Variants of a minibinder against an archaeal putative ribosomal RNA large subunit methyltransferase H

The surface covered by the binder was a largely helical face of the target, a putative ribosomal RNA large subunit methyltransferase H from Archaea. It comprised a hydrophobic patch and, beside it, a more polar region of tyrosines, glutamates and arginines that extended to the C-terminal tail. All structures and effects on binding described here came from computation, not experiment.

Target sequence: MARIVVHLHGRPKDAAFRIAINEYANRLSSDGVSLVEHRNQTDPNEYLKTVIKRAGDSTVILLDEDGEIIDSMGYAEEMKKWRLASQDVHLVIGPPGGFGEQQTGAKSLSLGPITLPHELAAVVLLEQLYRAVTIIKGLPYHRV

Starting binder, 63 residues: GVKEFLKTKEYEFVLELGLNILEFFAEDGRLKKGELIIAAILKKVFGVSEDEAKEIVEEIKSN

A model of the two together, with the target as the first chain:
């Protein structure tokens, strides 16, 4: 079963974001989702290059405001596909200031109609993945 | 209501995310922690005051 790896540039400094990110990631860990927090000092260009090099032939998806918007059912369908894939899936939250010039050819997803600071983008993505898991499992969370 | 402190797009985003966070923490009996997280997001990302954040959290809970 392929892993889903969420990449974040830096460890969140704010306690509220750190708690939210960790709580969602902790609940997701048994469902094949892991979080990689790159060092805060990592050059934004080195961050993306490091992820792409680590991924090799594995799927890389950028979280970018210009990417495709999909709803919660869409995330559930994607997660079903990702978990059955032969290779890992890397979901990459943009660093502070975003990705700038994109030269990778990677697929992009958007987390919604407003621009989000990178730490809030992480919370939103992890919540969406949690919601997708509950949809797949038929749990009541999605229905509220 | 909540629209007094936020633009329409921000209100819709905060309502949806806030409800999701409250439900997430309510599953473990930790609703108050969820409330504090939403309030912090409101203050730090959306620039509302402490009192405004409290009002918005209560509005989210009433939906």
């Amino acid at each position: 079963m392929a892993r889903i790896v969420v990449h974040l540039h830096g460890r969140p400094k704010d306690a509220a974001f750190r708690i939210a990110i960790n709580e969602y990631a902790n609940r997701l860990s048994s469902d094949g989702v892991s979080l990689v927090e790159h060092r805060n000092q990592t050059d934004p260009n080195e961050y993306l290059k490091t992820v792409i090099k680590r991924a090799g032939d594995s799927t890389v998806i950028l979280l970018d405001e210009d990417g495709e918007i999909i709803d919660s059912m869409g995330y559930a369908e994607e997660m079903k596909k990702w978990r059955l894939a032969s290779q890992d899936v890397h979901l990459v939250i943009g660093p502070p200031g975003g990705f700038g010039e994109q030269q990778t050819g990677a697929k992009s997803l958007s987390l919604g109609p407003i621009t989000l600071p990178h730490e809030l983008a992480a919370v939103v993505l992890l919540e969406q993945l949690y919601r997708a898991v509950t949809i797949i499992k038929g749990l009541p969370y999605h229905r509220v | 209501g909540v629209k007094e402190f936020l633009k329409t797009k921000e209100y819709e985003f905060v309502l949806e995310l806030g409800l999701n966070i409250l439900e997430f923490f309510a599953e473990d009996g930790r609703l108050k922690k969820g409330e504090l997280i939403i309030a912090a997001i409101l203050k730090k990302v959306f620039g509302v005051s402490e009192d405004e954040a409290k009002e918005i959290v209560e509005e989210i809970k009433s939906n």

In the starting model, binder F13 in helix 1 and binder I41 and V45 in helix 2 covered the hydrophobic patch, formed by target F17, I114, L116, P117, L120 and V124. Binder I37 lay against target I19 and A20, while binder N20, E23, F24, E27 and D28 faced the polar region. Each trial was made from, and compared with, the best design up to that point, called the baseline. All mutations were in the binder.

Trial 1. F24Q in helix 1 and V45M in helix 2 were together predicted to be strongly deleterious. Binder F24 had rested against target E23, Y24, R27 and Y130. Glutamine kept target Y24 and R27 and reached Y141 but lost the other two, and binder E27 lost its bonds to target R27 and Y130. Methionine stayed on target P117 and L120 but left F17. Poorer packing at either site could have been responsible, and neither mutation was kept.

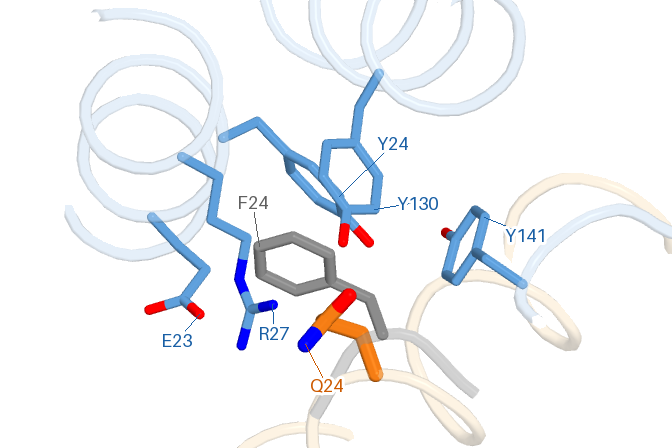
F24Q, with the old side chain in gray, the new one in orange, and target E23, Y24, R27, Y130 and Y141 in blue. In every panel, a dashed line is a polar contact in that particular model; the text follows the consensus of the predictions, so the two can differ.

Trial 2. E23W with F24E, both in helix 1, left computed binding about the same. Tryptophan retained the contact with target Y141 but not V144. Binder E24 hydrogen-bonded to target Y24 and Y141, although it came near the like charge of target E127, and binder N20 and E27 lost polar contacts. Gains and losses may have cancelled. The starting design remained the baseline.

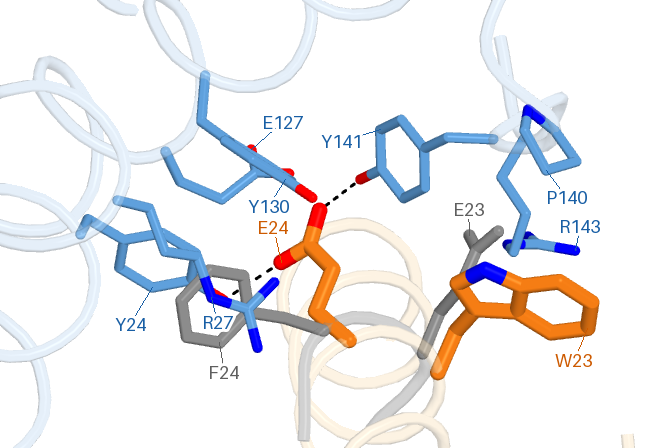
F24E and E23W, with target Y24, R27, E127, Y130 and Y141.

Trial 3. With I37Y and V45Y in helix 2, computed binding went down sharply. Binder Y37 touched target A16 and A20, where isoleucine had touched I19 and A20. Binder Y45 gained a hydrogen bond to target E119 but gave up the contact with L120. These sites may have suited compact aliphatic side chains better than large polar rings, although the two mutations were not tested separately. Both were discarded.

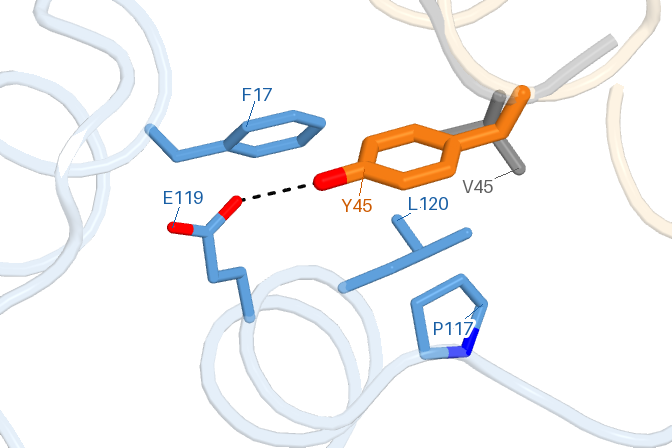
V45Y, with target F17, P117, E119 and L120.

Trial 4. F25Y in helix 1 was predicted to be neutral. The ring still lay against target E23, and its new hydroxyl formed a hydrogen bond to that residue, which also gained a salt bridge from binder K33. Such bonds must displace water and often yield little net gain, as may have happened here. The baseline kept F25.

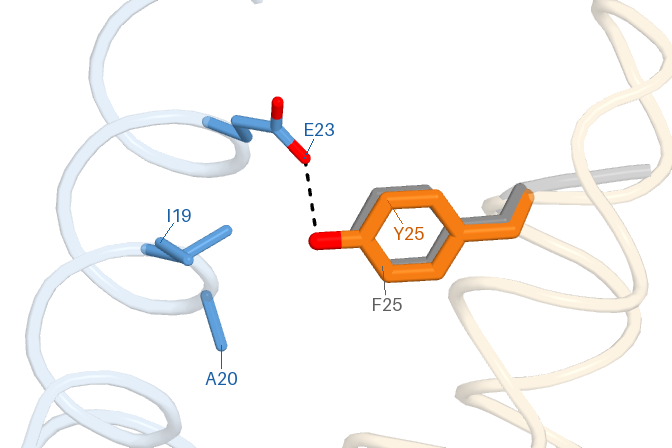
F25Y, beside target I19, A20 and E23.

Trial 5. E23K in helix 1 was predicted to be beneficial. The glutamate had touched target Y141 and V144, whereas lysine lay along Y141 and hydrogen-bonded to its backbone. Nearby, binder E16 gained a salt bridge to target R131 as binder N20 lost its hydrogen bond to that arginine, and binder L17 and N20 settled against target E127 and Y141, respectively. The benefit may have reflected this wider rearrangement as much as the lysine itself. E23K entered the baseline.

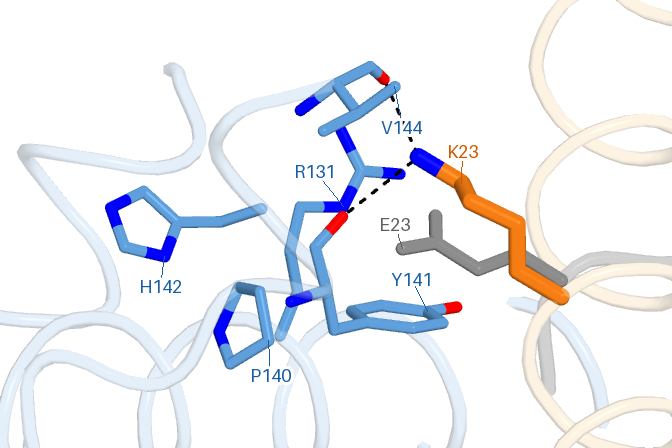
E23K, with target R131, P140, Y141, H142 and V144.

Trial 6. E16K and K23W together made computed binding go down. Binder K16 had no stable partner, so the salt bridge to target R131 was gone. Tryptophan preserved the backbone hydrogen bond to target Y141 and spread onto H142 and R143, but binder L17 lost contact with target E127, and binder E27 its bond to target Y130. Placing a positive charge near the target arginine was a plausible cause, though not an isolated one. The baseline was unchanged.

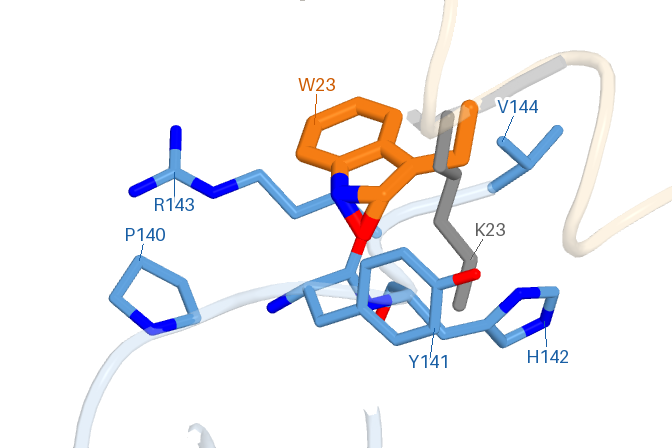
K23W, with target residues P140 to V144.

Trial 7. F24E alone was predicted to be strongly deleterious and was not retained. Glutamate formed a salt bridge with target R27 and a hydrogen bond with Y130, but lost the ring's contacts with target E23 and Y24. Binder E27 no longer paired with target R27, and binder N20 and K23 lost their hydrogen bonds to target Y141. The new polar bonds apparently did not compensate. The same mutation had been tolerated alongside W23 in trial 2, where it bonded to target Y24 and Y141, so its cost seemed to depend on its neighbours.

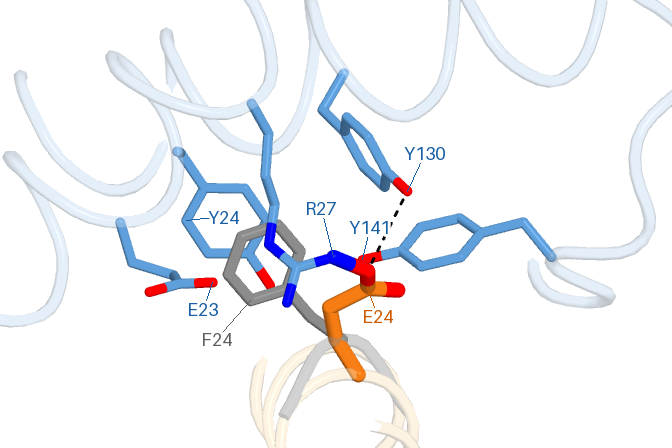
F24E, among target E23, Y24, R27, Y130 and Y141.

Trial 8. E16D with K23E was predicted to be neutral. The shorter aspartate maintained the salt bridge to target R131, while binder E23 touched target Y141 without the backbone hydrogen bond. The contacts did not make clear why undoing the mutation of trial 5 cost so little. Binder E16 and K23 stayed in the baseline.

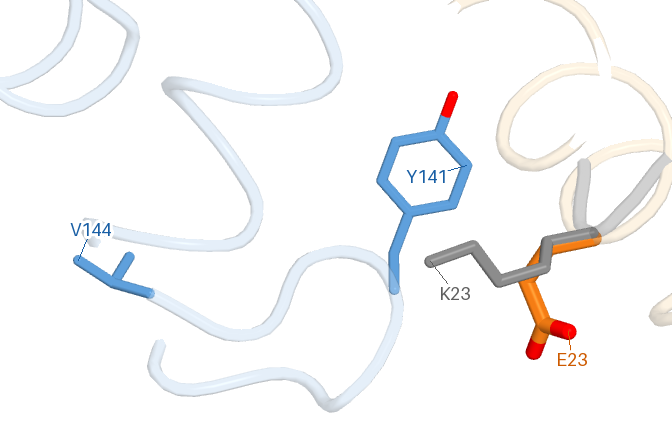
K23E, with target Y141 and V144.

Trial 9. E27G, near the end of helix 1, produced no clear change in computed binding. Removing the side chain abolished a salt bridge to target R27 and a hydrogen bond to target Y130. These bonds appeared dispensable, perhaps because binder D28 still paired with the same arginine. The glycine was not carried forward.

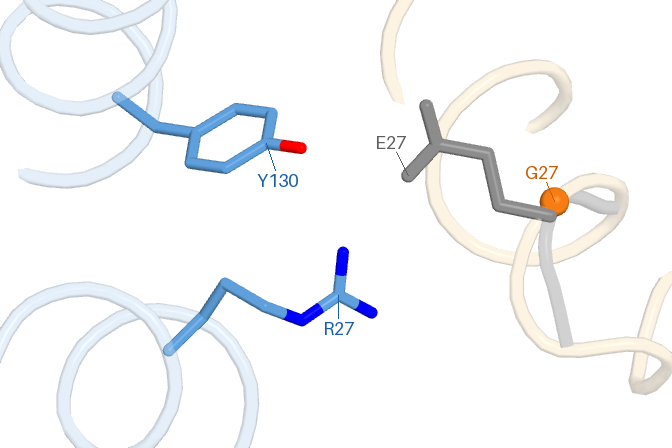
E27G, with target R27 and Y130.

Trial 10. With L36Y in helix 2, computed binding went up. Leucine had made no persistent contact with the target, whereas the longer tyrosine reached target A16, and no other contact changed. The ring probably extended the buried surface over this small nonpolar residue without disturbing the existing interface. L36Y joined E23K in the baseline.

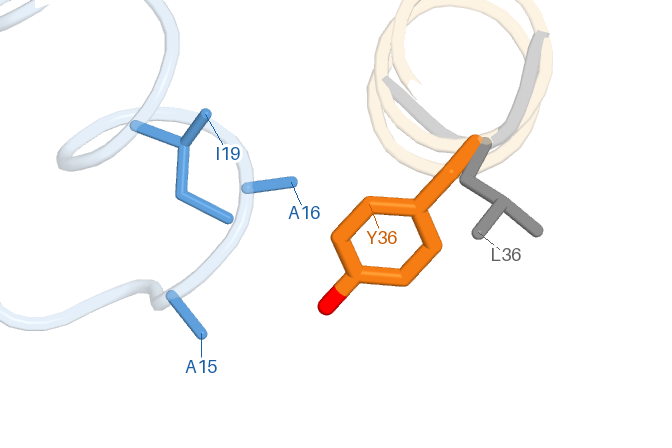
L36Y, beside target A15, A16 and I19.

Trial 11. L17Y and N20I in helix 1 were jointly predicted to be neutral. Binder Y17 kept the contact with target E127, added V124 and hydrogen-bonded to Q128. Binder I20 lay against target E127, R131 and Y141, but the hydrogen bonds made by asparagine were lost, and binder K23 moved from target Y141 to H142. Added packing may have balanced the lost polar bonds. Neither mutation was adopted.

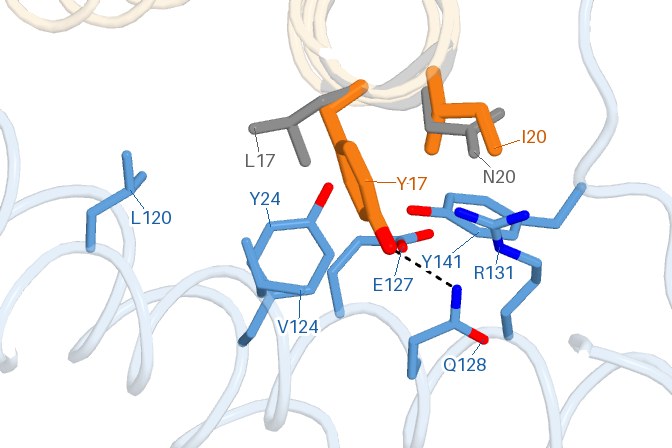
N20I and L17Y, with target V124, E127, Q128, R131 and Y141.

Trial 12. E16D, combined with the loop mutation V48L, left computed binding essentially unchanged. Aspartate again paired with target R131, and binder position 48 had no lasting contact with the target as either valine or leucine. Both mutations were conservative and left the pattern of contacts intact, consistent with the outcome. The baseline stood.

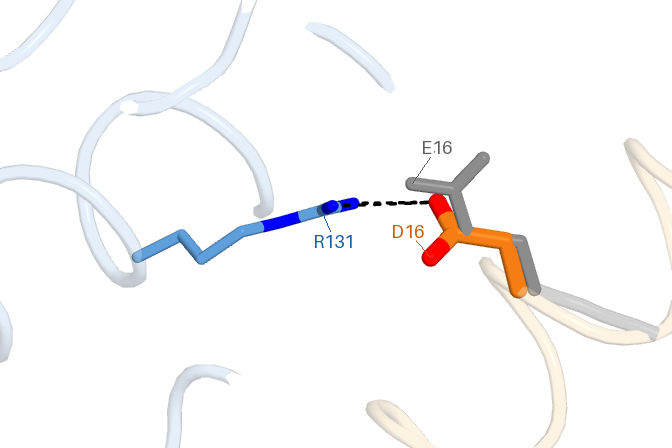
E16D, with target R131.

Trial 13. E16D and K23E, now tested on the baseline containing Y36, were again predicted to be neutral and were set aside. As in trial 8, the salt bridge to target R131 and the packing against target Y141 survived, while the lysine's backbone hydrogen bond did not. That bond therefore seemed unnecessary, at least with aspartate at binder position 16.

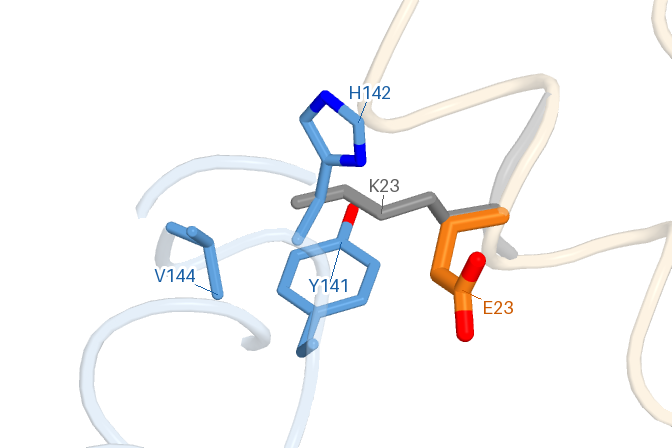
K23E, with target Y141, H142 and V144.

Trial 14. E16D by itself was predicted to be neutral. Aspartate formed salt bridges with both target R131 and R143, and the latter also gained hydrogen bonds with binder D16 and N20. These additions brought no evident advantage, possibly because an arginine at the end of a chain is mobile and well solvated. The baseline retained E16.

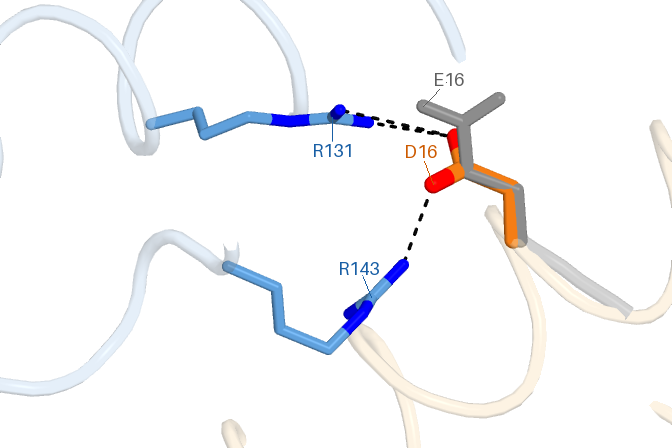
E16D, with target R131 and R143.

Trial 15. N20Y in helix 1 and K33T in helix 2 were together predicted to be beneficial. Tyrosine gave up the asparagine's hydrogen bond to target E127, but spread across target E127, R131, Y141, H142 and V144 and bonded to the backbone of H142. Binder F24 gained contact with target Y141, and binder K23 shifted its hydrogen bond from the backbone of target Y141 to that of P140. Threonine only grazed target I19, on which binder K33 had rested. Broader coverage of the target's tail seemed the likelier source of the gain, but the mutations were not separated. Both entered the baseline.

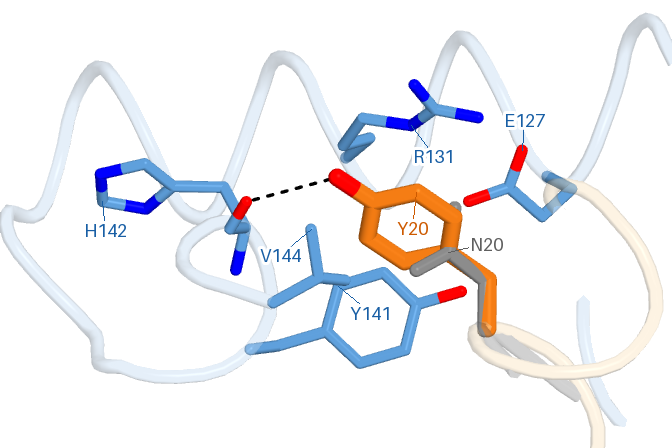
N20Y, with target E127, R131, Y141, H142 and V144.

Trial 16. I37R in helix 2 sent computed binding steeply down. Isoleucine had fitted against target A16 and A20, whereas arginine found no stable partner and the binder shifted on the target. Binder Y20, F24 and Y36 lost their contacts with target V144, Y141 and A16, respectively. The alanine surface presumably could not accommodate a long, charged side chain, in keeping with the preference for compact nonpolar residues suggested by trial 3. The baseline kept I37.

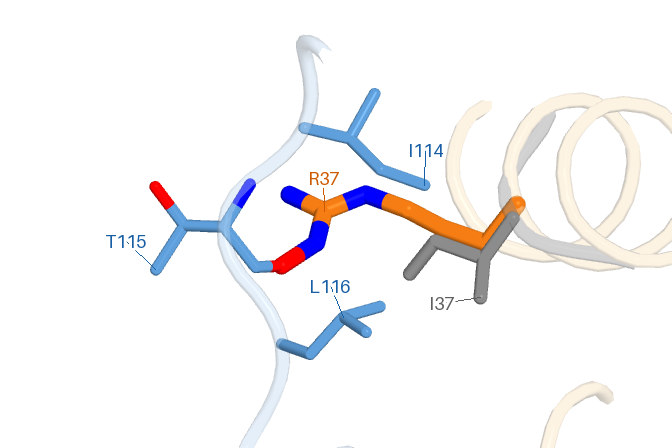
I37R, with the old binder laid onto the new pose and target I114, T115 and L116 drawn.

Trial 17. The double reversion Y20N and K23E was predicted to be deleterious and was not kept. Asparagine hydrogen-bonded to target E127 and R131 but lacked the ring's broad contact with the tail. Binder E23 exchanged the lysine's bonds to the backbone of target P140 and R143 for a salt bridge with R143, and binder E16 lost its pairing with target R131. Since K23E had been tolerated in trials 8 and 13, loss of the tyrosine was the more probable cause, although this trial did not isolate it.

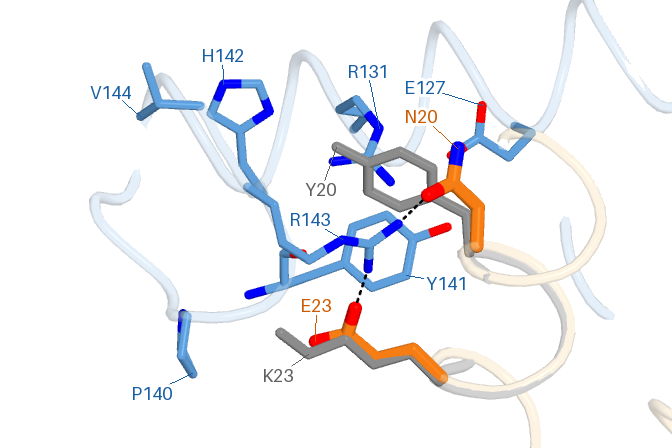
Y20N and K23E, with target E127, R131 and P140 to V144.

Trial 18. F13Y and K23D, both in helix 1, had no appreciable effect on computed binding. Binder Y13 remained on target I114 and L116 and hydrogen-bonded to the backbone of L111, but left L120 and V124; binder L17 picked up the contact with target V124. Aspartate touched target Y141 and formed a salt bridge with R143 in place of the lysine's backbone bonds. These exchanges may have offset one another, and the baseline did not change.

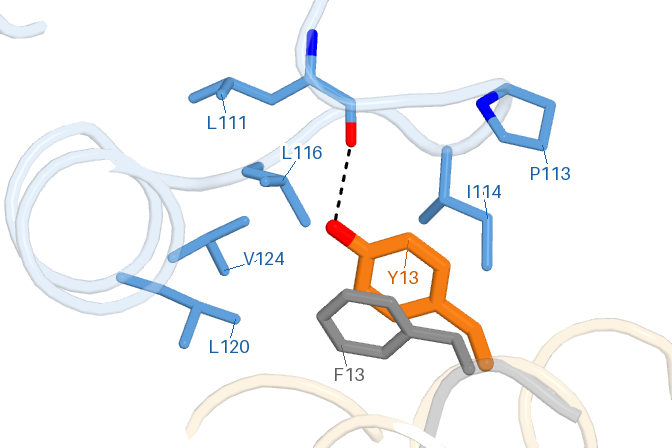
F13Y, with target L111, I114, L116, L120 and V124.

Trial 19. Y20L was predicted to be neutral. Leucine kept the packing against target E127 and Y141, but lost the hydrogen bonds and the contacts with target R131, H142 and V144. Nonpolar cover of the first two residues may thus have mattered more than the full reach of the ring. Hydrophobicity was no guarantee of a gain, however, since isoleucine at this position, paired with L17Y, had only matched asparagine in trial 11. Binder Y20 was retained.

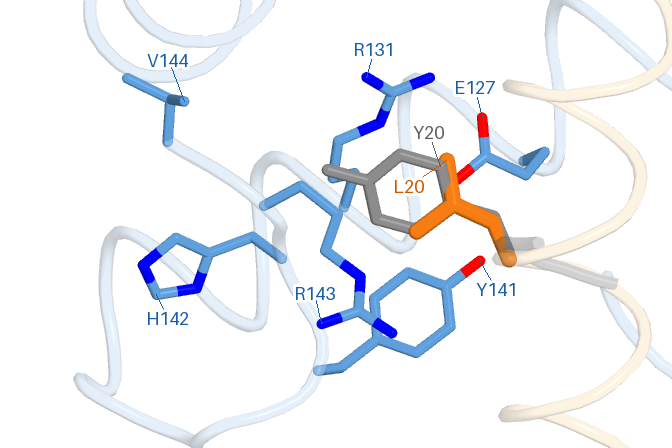
Y20L, with target E127, R131 and Y141 to V144.

The best design overall was that of trial 15, which carried N20Y, E23K, K33T and L36Y. Its computed binding was far better than that of the starting design, and its interface was predicted with confidence.

Final binder sequence: GVKEFLKTKEYEFVLELGLYILKFFAEDGRLKTGEYIIAAILKKVFGVSEDEAKEIVEEIKSN

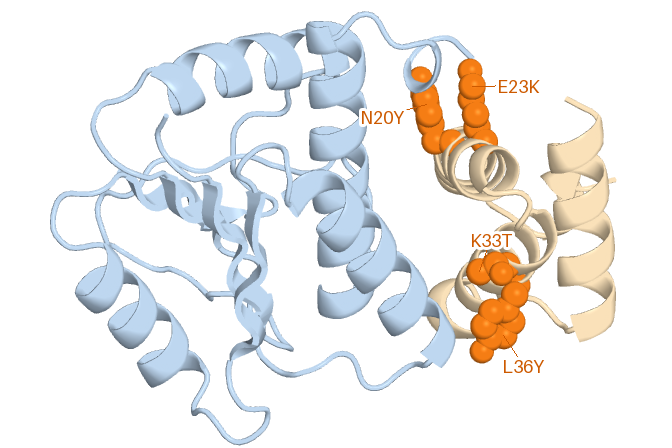
The whole final complex, with the target in pale blue, the binder in pale orange and the side chains that differ from the start as orange spheres.

Taken together, the predictions favored an interface carried by well-fitted nonpolar side chains on both binder helices. In helix 2, this meant a compact aliphatic residue at position 37 against target A16 and A20, with tyrosine at position 36 extending the contact over target A16 and I19. Binder F13, I41 and V45 covered the hydrophobic patch around target L120. Of these, F13 tolerated tyrosine in a double mutant, I41 was never varied, and larger replacements for V45 appeared only in pairs predicted to be strongly deleterious.

In helix 1, the predictions favored phenylalanine at position 24, against target Y24, R27 and Y130, and tyrosine or leucine at position 20, over target E127 and Y141. Either acidic residue served at binder position 16, opposite target R131. Lysine at binder position 23 was predicted to be beneficial when introduced, but acidic residues were tolerated there in several combinations.

The changes to avoid were a charged or possibly a bulky residue at binder position 37, a polar replacement for binder F24 in most settings and, less certainly, a positive charge at binder position 16. Adding or removing peripheral polar bonds, as at binder positions 25 and 27, made little difference to computed binding, so the predictions gave little reason to sacrifice nonpolar packing for them.